Client: How does a binder grip a surface that mixes lysines and arginines with aromatic rings and a few acids, when every charge it covers must give up water? That is the problem facing a 94-residue minibinder against a bacterial Peptidase C39 domain-containing protein.

The target is: MKAVIQEEDSGCGIAAVAALAGVSYGEAKRRANALGIYAQDPGLWSDTGYVCRLLEEYGLHASPQEQPFQDWAALPDRALLAIKWHRENGTPFWHWVVFVRDGGDAYVLDSKKALKQHCRRDFCRIKPKWFIPVRSG

The starting binder is: QQQREQDREYERYRRLFEDFARRYGLGDESDNIDDRSTYRYLRSEGLSFSDPAAIIAFLDRLIAAAESGSEEYDPNLFDLVDLLILLAFFRELQ

Computed backbone of the complex, before any changes:
């Protein structure tokens, strides 16, 4: 699966859906806009529901109920991960990334623009708080 | 007014950290540090970037908690490598 690079600071969820759907960031952003989801909205840093709604537009299914991360081996073959989870004045914030397992190969797609490598295998440096399974069809 | 001052402080921090990472060749090692999330978190803890000594003391406490296995340390935002990089950065600013 190919990583998609976010173009807005709040765009990581849109980029994650784009990667899962196999579309460009611009296409996913245009589809999100039609749903009232805007990449510049800082509220996206604290919201799970919008990624599930956007996934449905591409025939992908995810419940907004986040599941606690336990270990990498227990993850489904496709999942959204909440990383860099923290609180600011009682409000939680996180970064969305995509976990992929294809046969014996597993990796994380990270849309953060500043990264030199958007396909990450440094699992010991990635600290997911929650995951959401993603299913097709 | 206060939001505009925080935006200017963040932009200064971001540029200084990017220059620091470049000068020390911290490509992969610094990739986990989210400049905006880092800035916002430290500010929410009452820390000012005009006082690097206070930030250094805070980072030292987090490193000690991480090394002791204390549950007071939650590694979701910063792992130990992130904390050591940030510590080195703020020591240089001091």

Consultant: Every structure and binding outcome here is a computed prediction, not a measurement. Each variant is built on the best design so far, the incumbent, and compared with it.

Client: What would you anticipate from I33P in the binder?

Consultant: A large predicted decline. This loop isoleucine only grazes target K84, yet the variant has no reliable pose. Proline restricts the backbone and removes its amide hydrogen, so it may distort the loop.

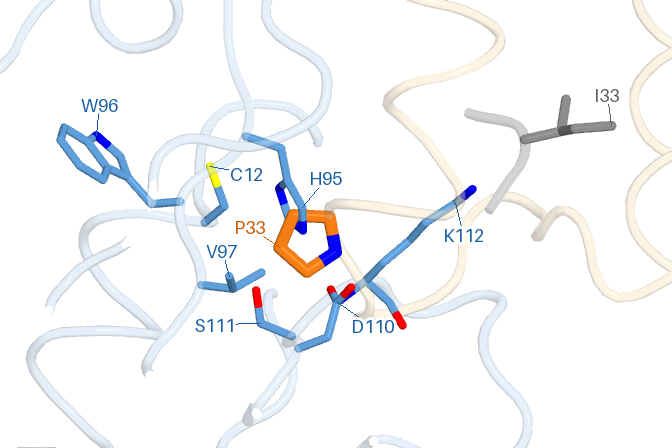
I33P overlaid on the earlier pose near target H95, W96 and K112, with the old side chain gray, the new one orange and target residues blue. The close-ups each come from a single predicted structure, whose polar contacts are dashed; only those that persist from model to model count as bonds in the text.

Client: Is L77D expected to keep, gain or lose binding?

Consultant: To lose a great deal. The loop leucine rests against target K84 and H86, and with aspartate no convincing complex forms. Despite the nearby lysine, this spot seems to need nonpolar packing more than a charge partner.

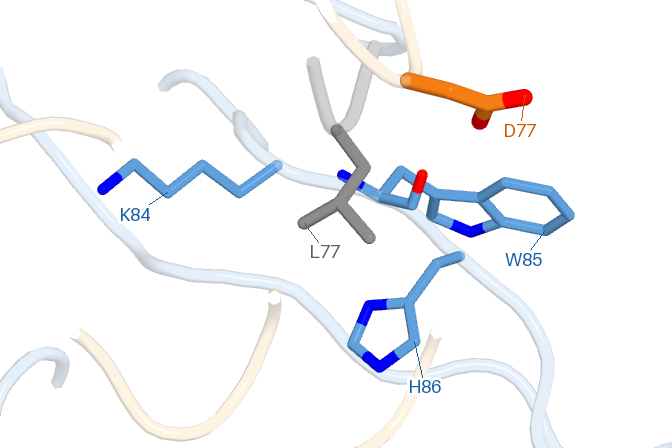
L77D beside target K84, W85 and H86.

Client: Tell me whether E29L affects binding.

Consultant: Predicted binding improves greatly, and this becomes the incumbent. In helix 2, glutamate hardly reaches target R125, whereas the leucine's backbone hydrogen-bonds to it. Binder S37 also gains contact with target W45, and binder N76 bonds to target K127's backbone. Leucine may act indirectly, by settling the helix.

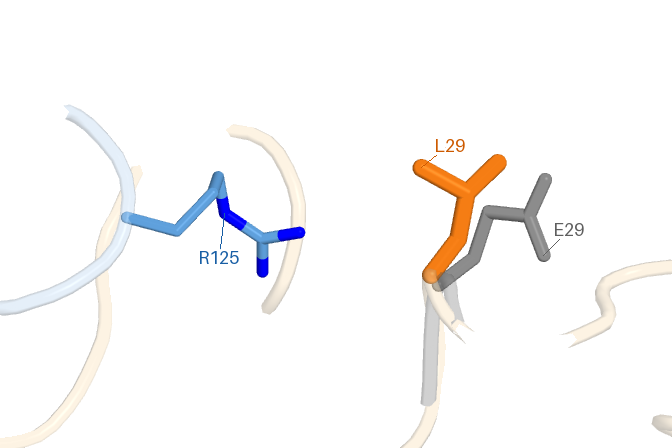
E29L beside target R125.

Client: Would N76T strengthen the grip?

Consultant: No, modelled binding stays roughly level, so asparagine remains. Both loop residues touch target W85 and bond backbone to backbone with target K84. Threonine trades contacts with target K127, P128 and K129 for a bond to W85's backbone, apparently an even exchange.

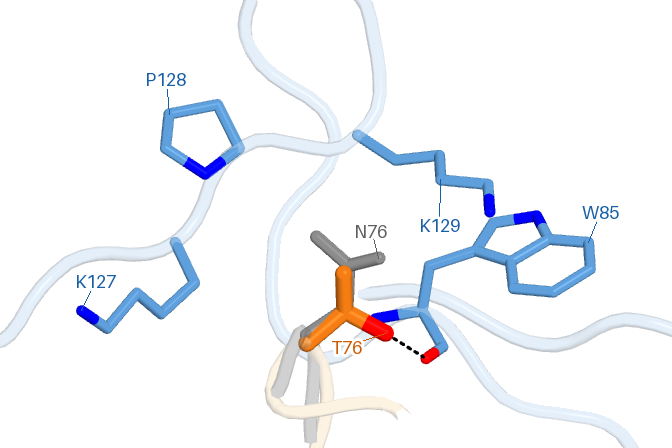
N76T among target W85, K127, P128 and K129.

Client: Does binding get worse or better with S44H?

Consultant: Worse, the prediction says. Either residue meets target E88 from helix 3. The binder gains contacts with target K116 but loses others, including its R40's packing against E88. The larger ring may disturb that neighbor.

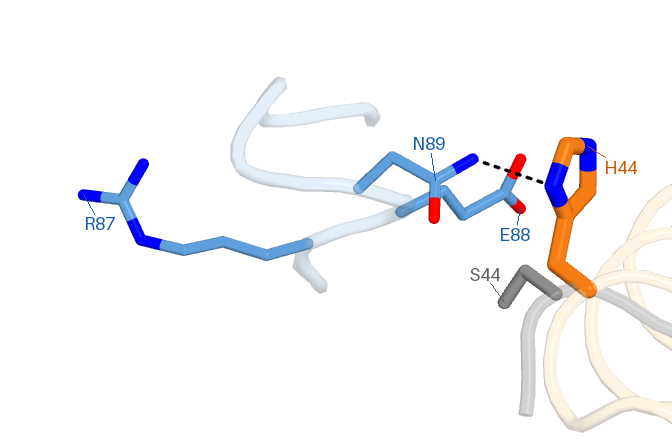
S44H beside target R87, E88 and N89.

Client: Briefly, what is the expected effect of R40Q?

Consultant: Sharply diminished binding. This helix 3 arginine lies against target E88 and F93 and forms a salt bridge with E88. Shorter, neutral glutamine only brushes target W45 and E88, suggesting that reach and charge both matter.

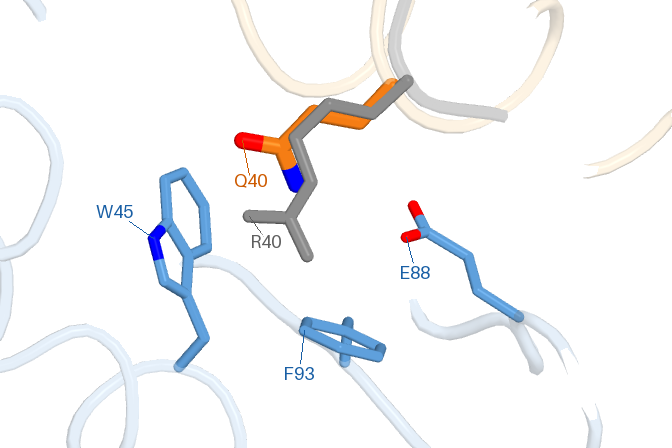
R40Q near target W45, E88 and F93.

Client: What outcome would you anticipate for L29V?

Consultant: A predicted improvement, making it the incumbent. Valine keeps the same backbone hydrogen bond to target R125, so the contacts don't explain why the smaller side chain does better.

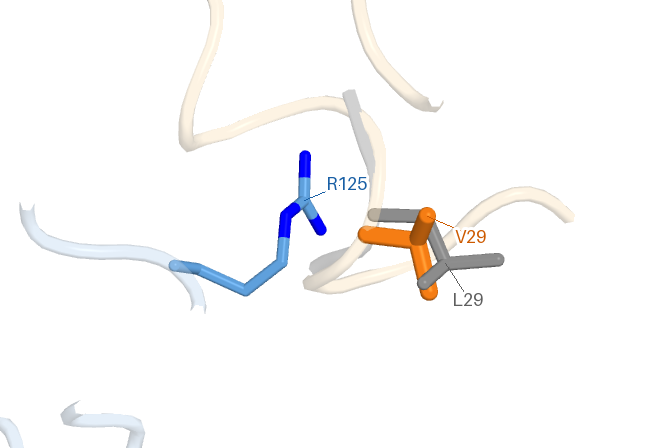
L29V next to target R125.

Client: Should N76Y keep, gain or lose binding?

Consultant: It is expected to keep about the same binding, and the incumbent stands. Tyrosine preserves the backbone pairing with target K84 and lies along target W85, K127, P128 and K129. That broader contact may offset the lost hydrogen bond to K127.

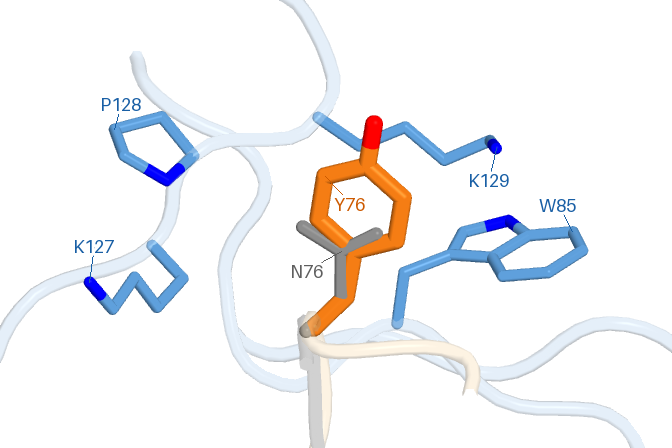
N76Y among target W85, K127, P128 and K129.

Client: Does D79E affect binding?

Consultant: Predicted binding weakens drastically. The loop aspartate nestles against target R125 in a salt bridge, while glutamate yields no dependable pose. The charge is unchanged, so the extra methylene presumably spoils a close geometric fit.

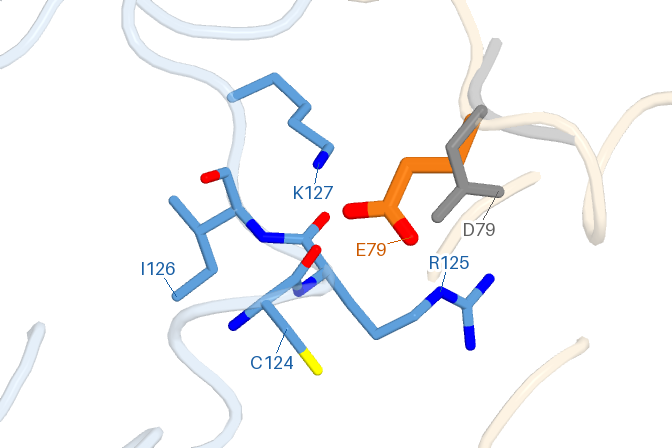
D79E overlaid on the earlier pose near target C124, R125 and K127.

Client: Would N32R tighten the hold?

Consultant: No, it weakens the modelled hold. From helix 2, asparagine hydrogen-bonds to target R120 and the backbone of target R125. Arginine loses both bonds and puts a positive charge beside R120, which probably outweighs its new salt bridge with target D122.

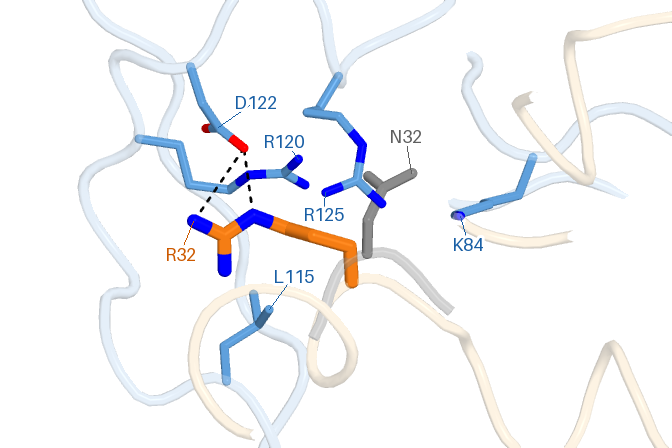
N32R among target K84, R120, D122 and R125.

Client: Is binding worse or better with G27K+R36M+R40K+P75Q?

Consultant: Far worse, as computed, and the pose shifts. In helix 3, methionine forfeits the salt bridge to target D9, and lysine touches target E88 without bridging to it. The two loop edits lose faint contacts with target K116 and K127. The missing bridges are plausible causes, but no edit is isolated.

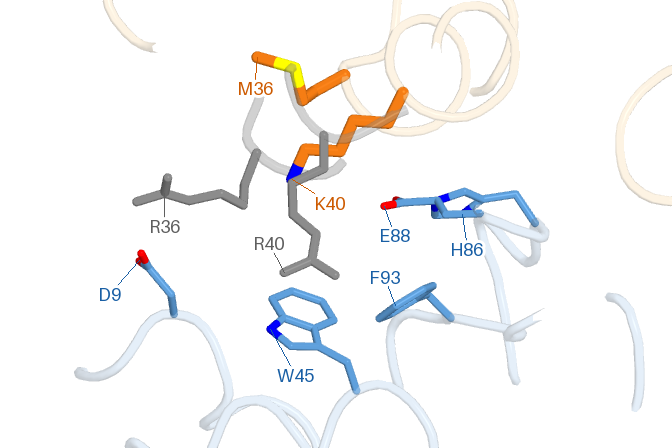
R40K and R36M near target D9, W45, E88 and F93.

Client: What effect is expected from D28E+N32Y+L77S+V81Y?

Consultant: Greatly diminished binding, in a different predicted pose. Binder E28 now pairs with target R87, and binder Y32 abandons target R120 and R125 to lie on K84, H86 and K127. Binder S77 leaves target K84 and H86 for R125, while binder Y81 leaves R125 for target E88. Such a rearrangement prevents blaming any single edit.

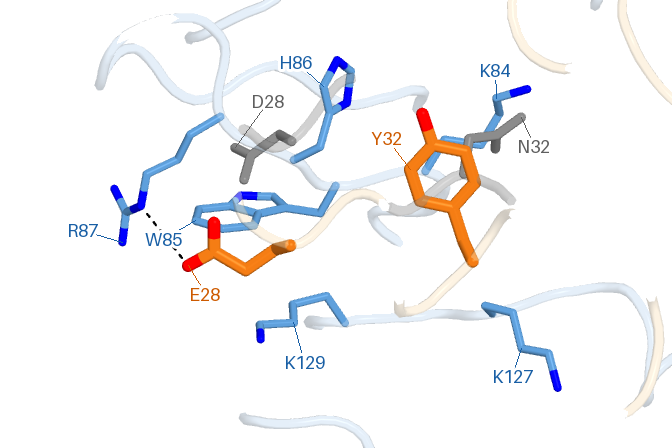
N32Y and D28E near target K84, H86 and R87, with the old binder overlaid on the new pose.

Client: What would you anticipate with N32W?

Consultant: A steep predicted decline. Tryptophan leans on target R120 but makes none of asparagine's hydrogen bonds. Binder V29 also loses its bond to target R125, and binder R36 its bridge to target D9. This position appears to suit a small polar group.

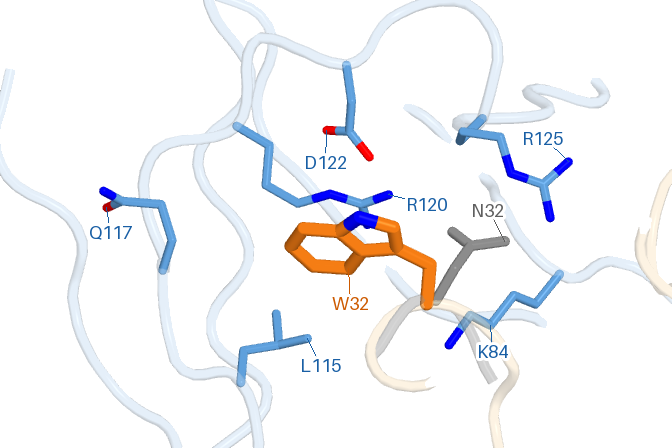
N32W among target K84, R120 and R125.

Client: Is D79K likely to keep, gain or lose binding?

Consultant: It is predicted to lose heavily, with no trustworthy pose. Lysine replaces the acid that pairs with target R125, probably turning attraction into repulsion. Like glutamate, it may also be too long.

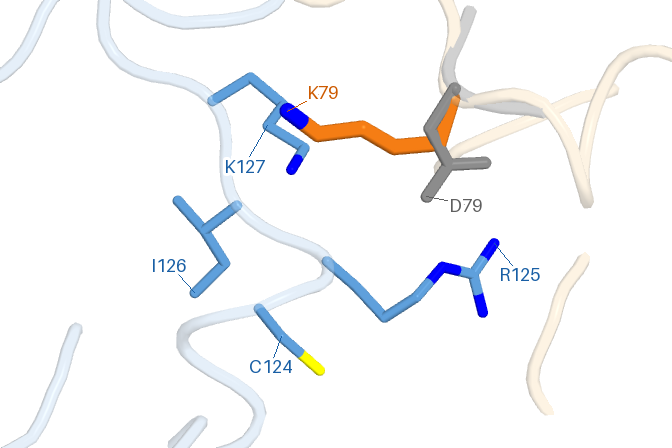
D79K overlaid on the earlier pose near target R125, I126 and K127.

Client: Tell me whether D31A+D35N+S37M+L62Q changes binding.

Consultant: Modelled binding improves, and all four edits enter the incumbent. In helix 3, serine only skims target H86, but methionine fits against target W45, H86, W94 and H95. Its flexible, sulfur-bearing chain suits aromatic rings. Binder A31 gives up aspartate's bonds to target K116 and touches target A114 and L115, while binder D28 gains bonds to the backbone of target K116 and Q117. Binder positions 35 and 62 make no lasting contact before or after. Methionine is a tempting explanation, but its share isn't isolated.

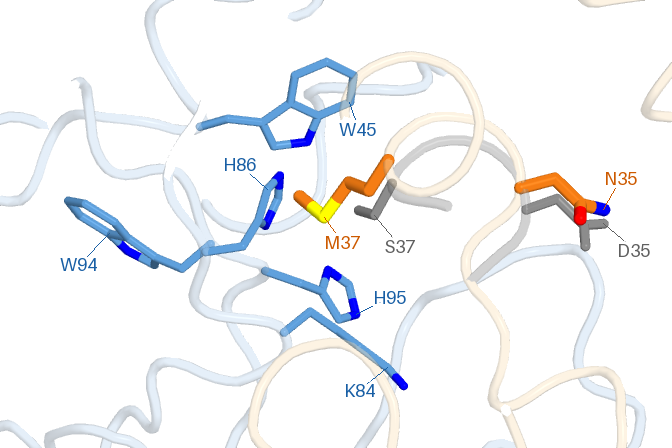
S37M and D35N with target W45, H86, W94 and H95.

Client: Would D82M strengthen the grip?

Consultant: No, the predicted grip weakens. This helix 5 aspartate forms a salt bridge with target R125, which methionine scarcely contacts. Binder V29 and N32 lose contacts with R125 too, so the acid may help hold that arginine in place.

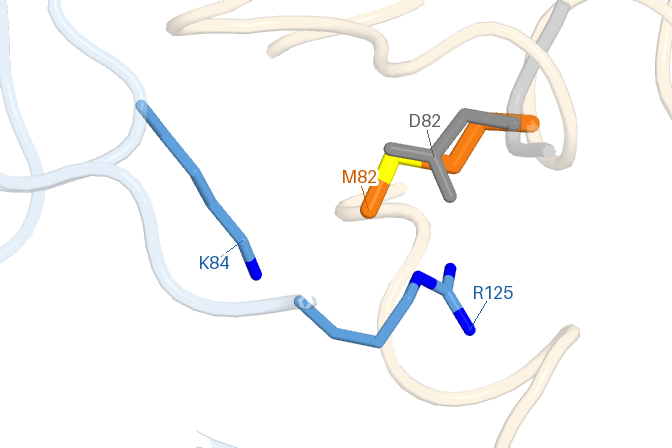
D82M near target K84 and R125.

Client: Does R40Y make binding worse or better?

Consultant: Worse, by prediction. Tyrosine still touches target E88 but loses the salt bridge and the contact with target W45. The pose shifts, and although some new contacts form, binder R36 loses its bridge to target D9 and binder M37 parts from W45. A ring seems a poor substitute for arginine's charged tip.

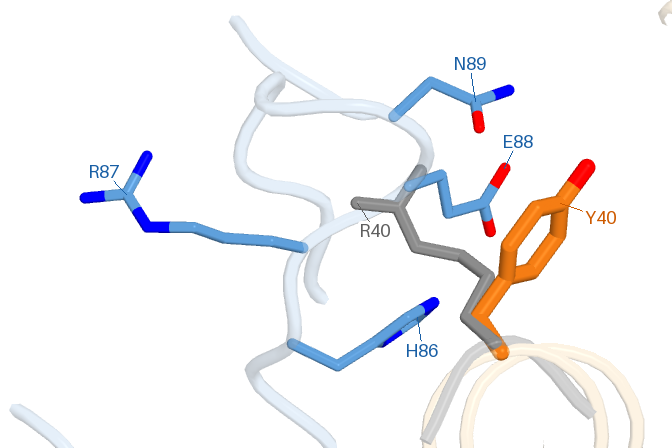
R40Y near target H86, E88 and N89, with the old binder overlaid on the new pose.

Client: In short, what is the expected effect of D74Q?

Consultant: Essentially none, so the incumbent stays. The loop aspartate grazes target K129, and glutamine is equally peripheral beside target H86 and R87. Binder N32 and N76 gain hydrogen bonds while binder D28 loses contacts, perhaps cancelling out.

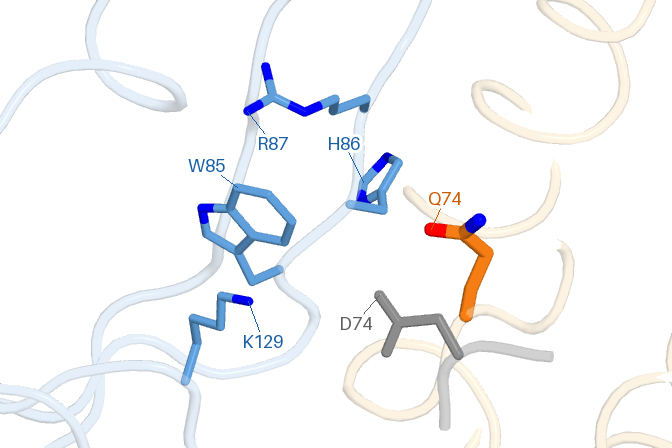
D74Q near target H86, R87 and K129.

Client: Which design comes out best overall?

Consultant: The one carrying E29V+D31A+D35N+S37M+L62Q. It is predicted to bind far better than the start, with a confidently modelled interface.

Its sequence is: QQQREQDREYERYRRLFEDFARRYGLGDVSANIDNRMTYRYLRSEGLSFSDPAAIIAFLDRQIAAAESGSEEYDPNLFDLVDLLILLAFFRELQ

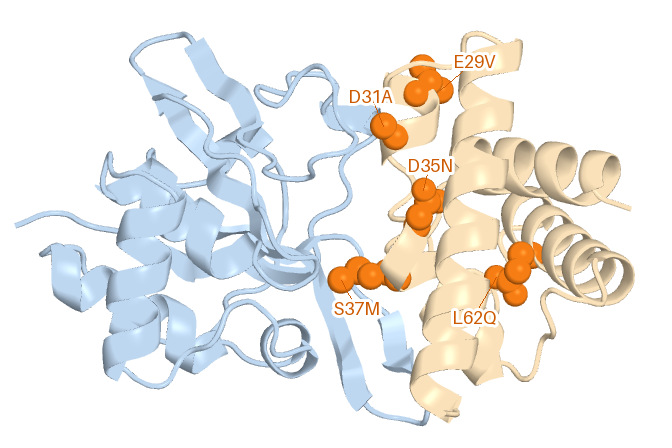
The final complex, with the target pale blue, the binder pale orange and side chains that differ from the start as orange spheres.

Client: What does this target want from a binder?

Consultant: The predictions favor surrounding target R125 with binder acids at 79 and 82, specifically aspartate at 79, together with packing from binder V81 and a backbone bond from position 29. There, valine beats leucine, which beats glutamate. They also favor a compact asparagine at binder 32 to bond with target R120, and leucine at binder 77 against target K84 and H86.

Along helix 3, they favor arginine at 40 facing target E88. Binder R36 opposite target D9 and binder M37 in the aromatic cluster fit as well, though that evidence comes from combined edits. Binder positions 74 and 76 tolerate the replacements tried.

The changes to avoid, on these predictions, are proline at binder 33, bulky residues at 32, histidine at 44, aspartate at 77, and anything that breaks the salt bridges to target R125 or E88, even an edit that keeps the charge.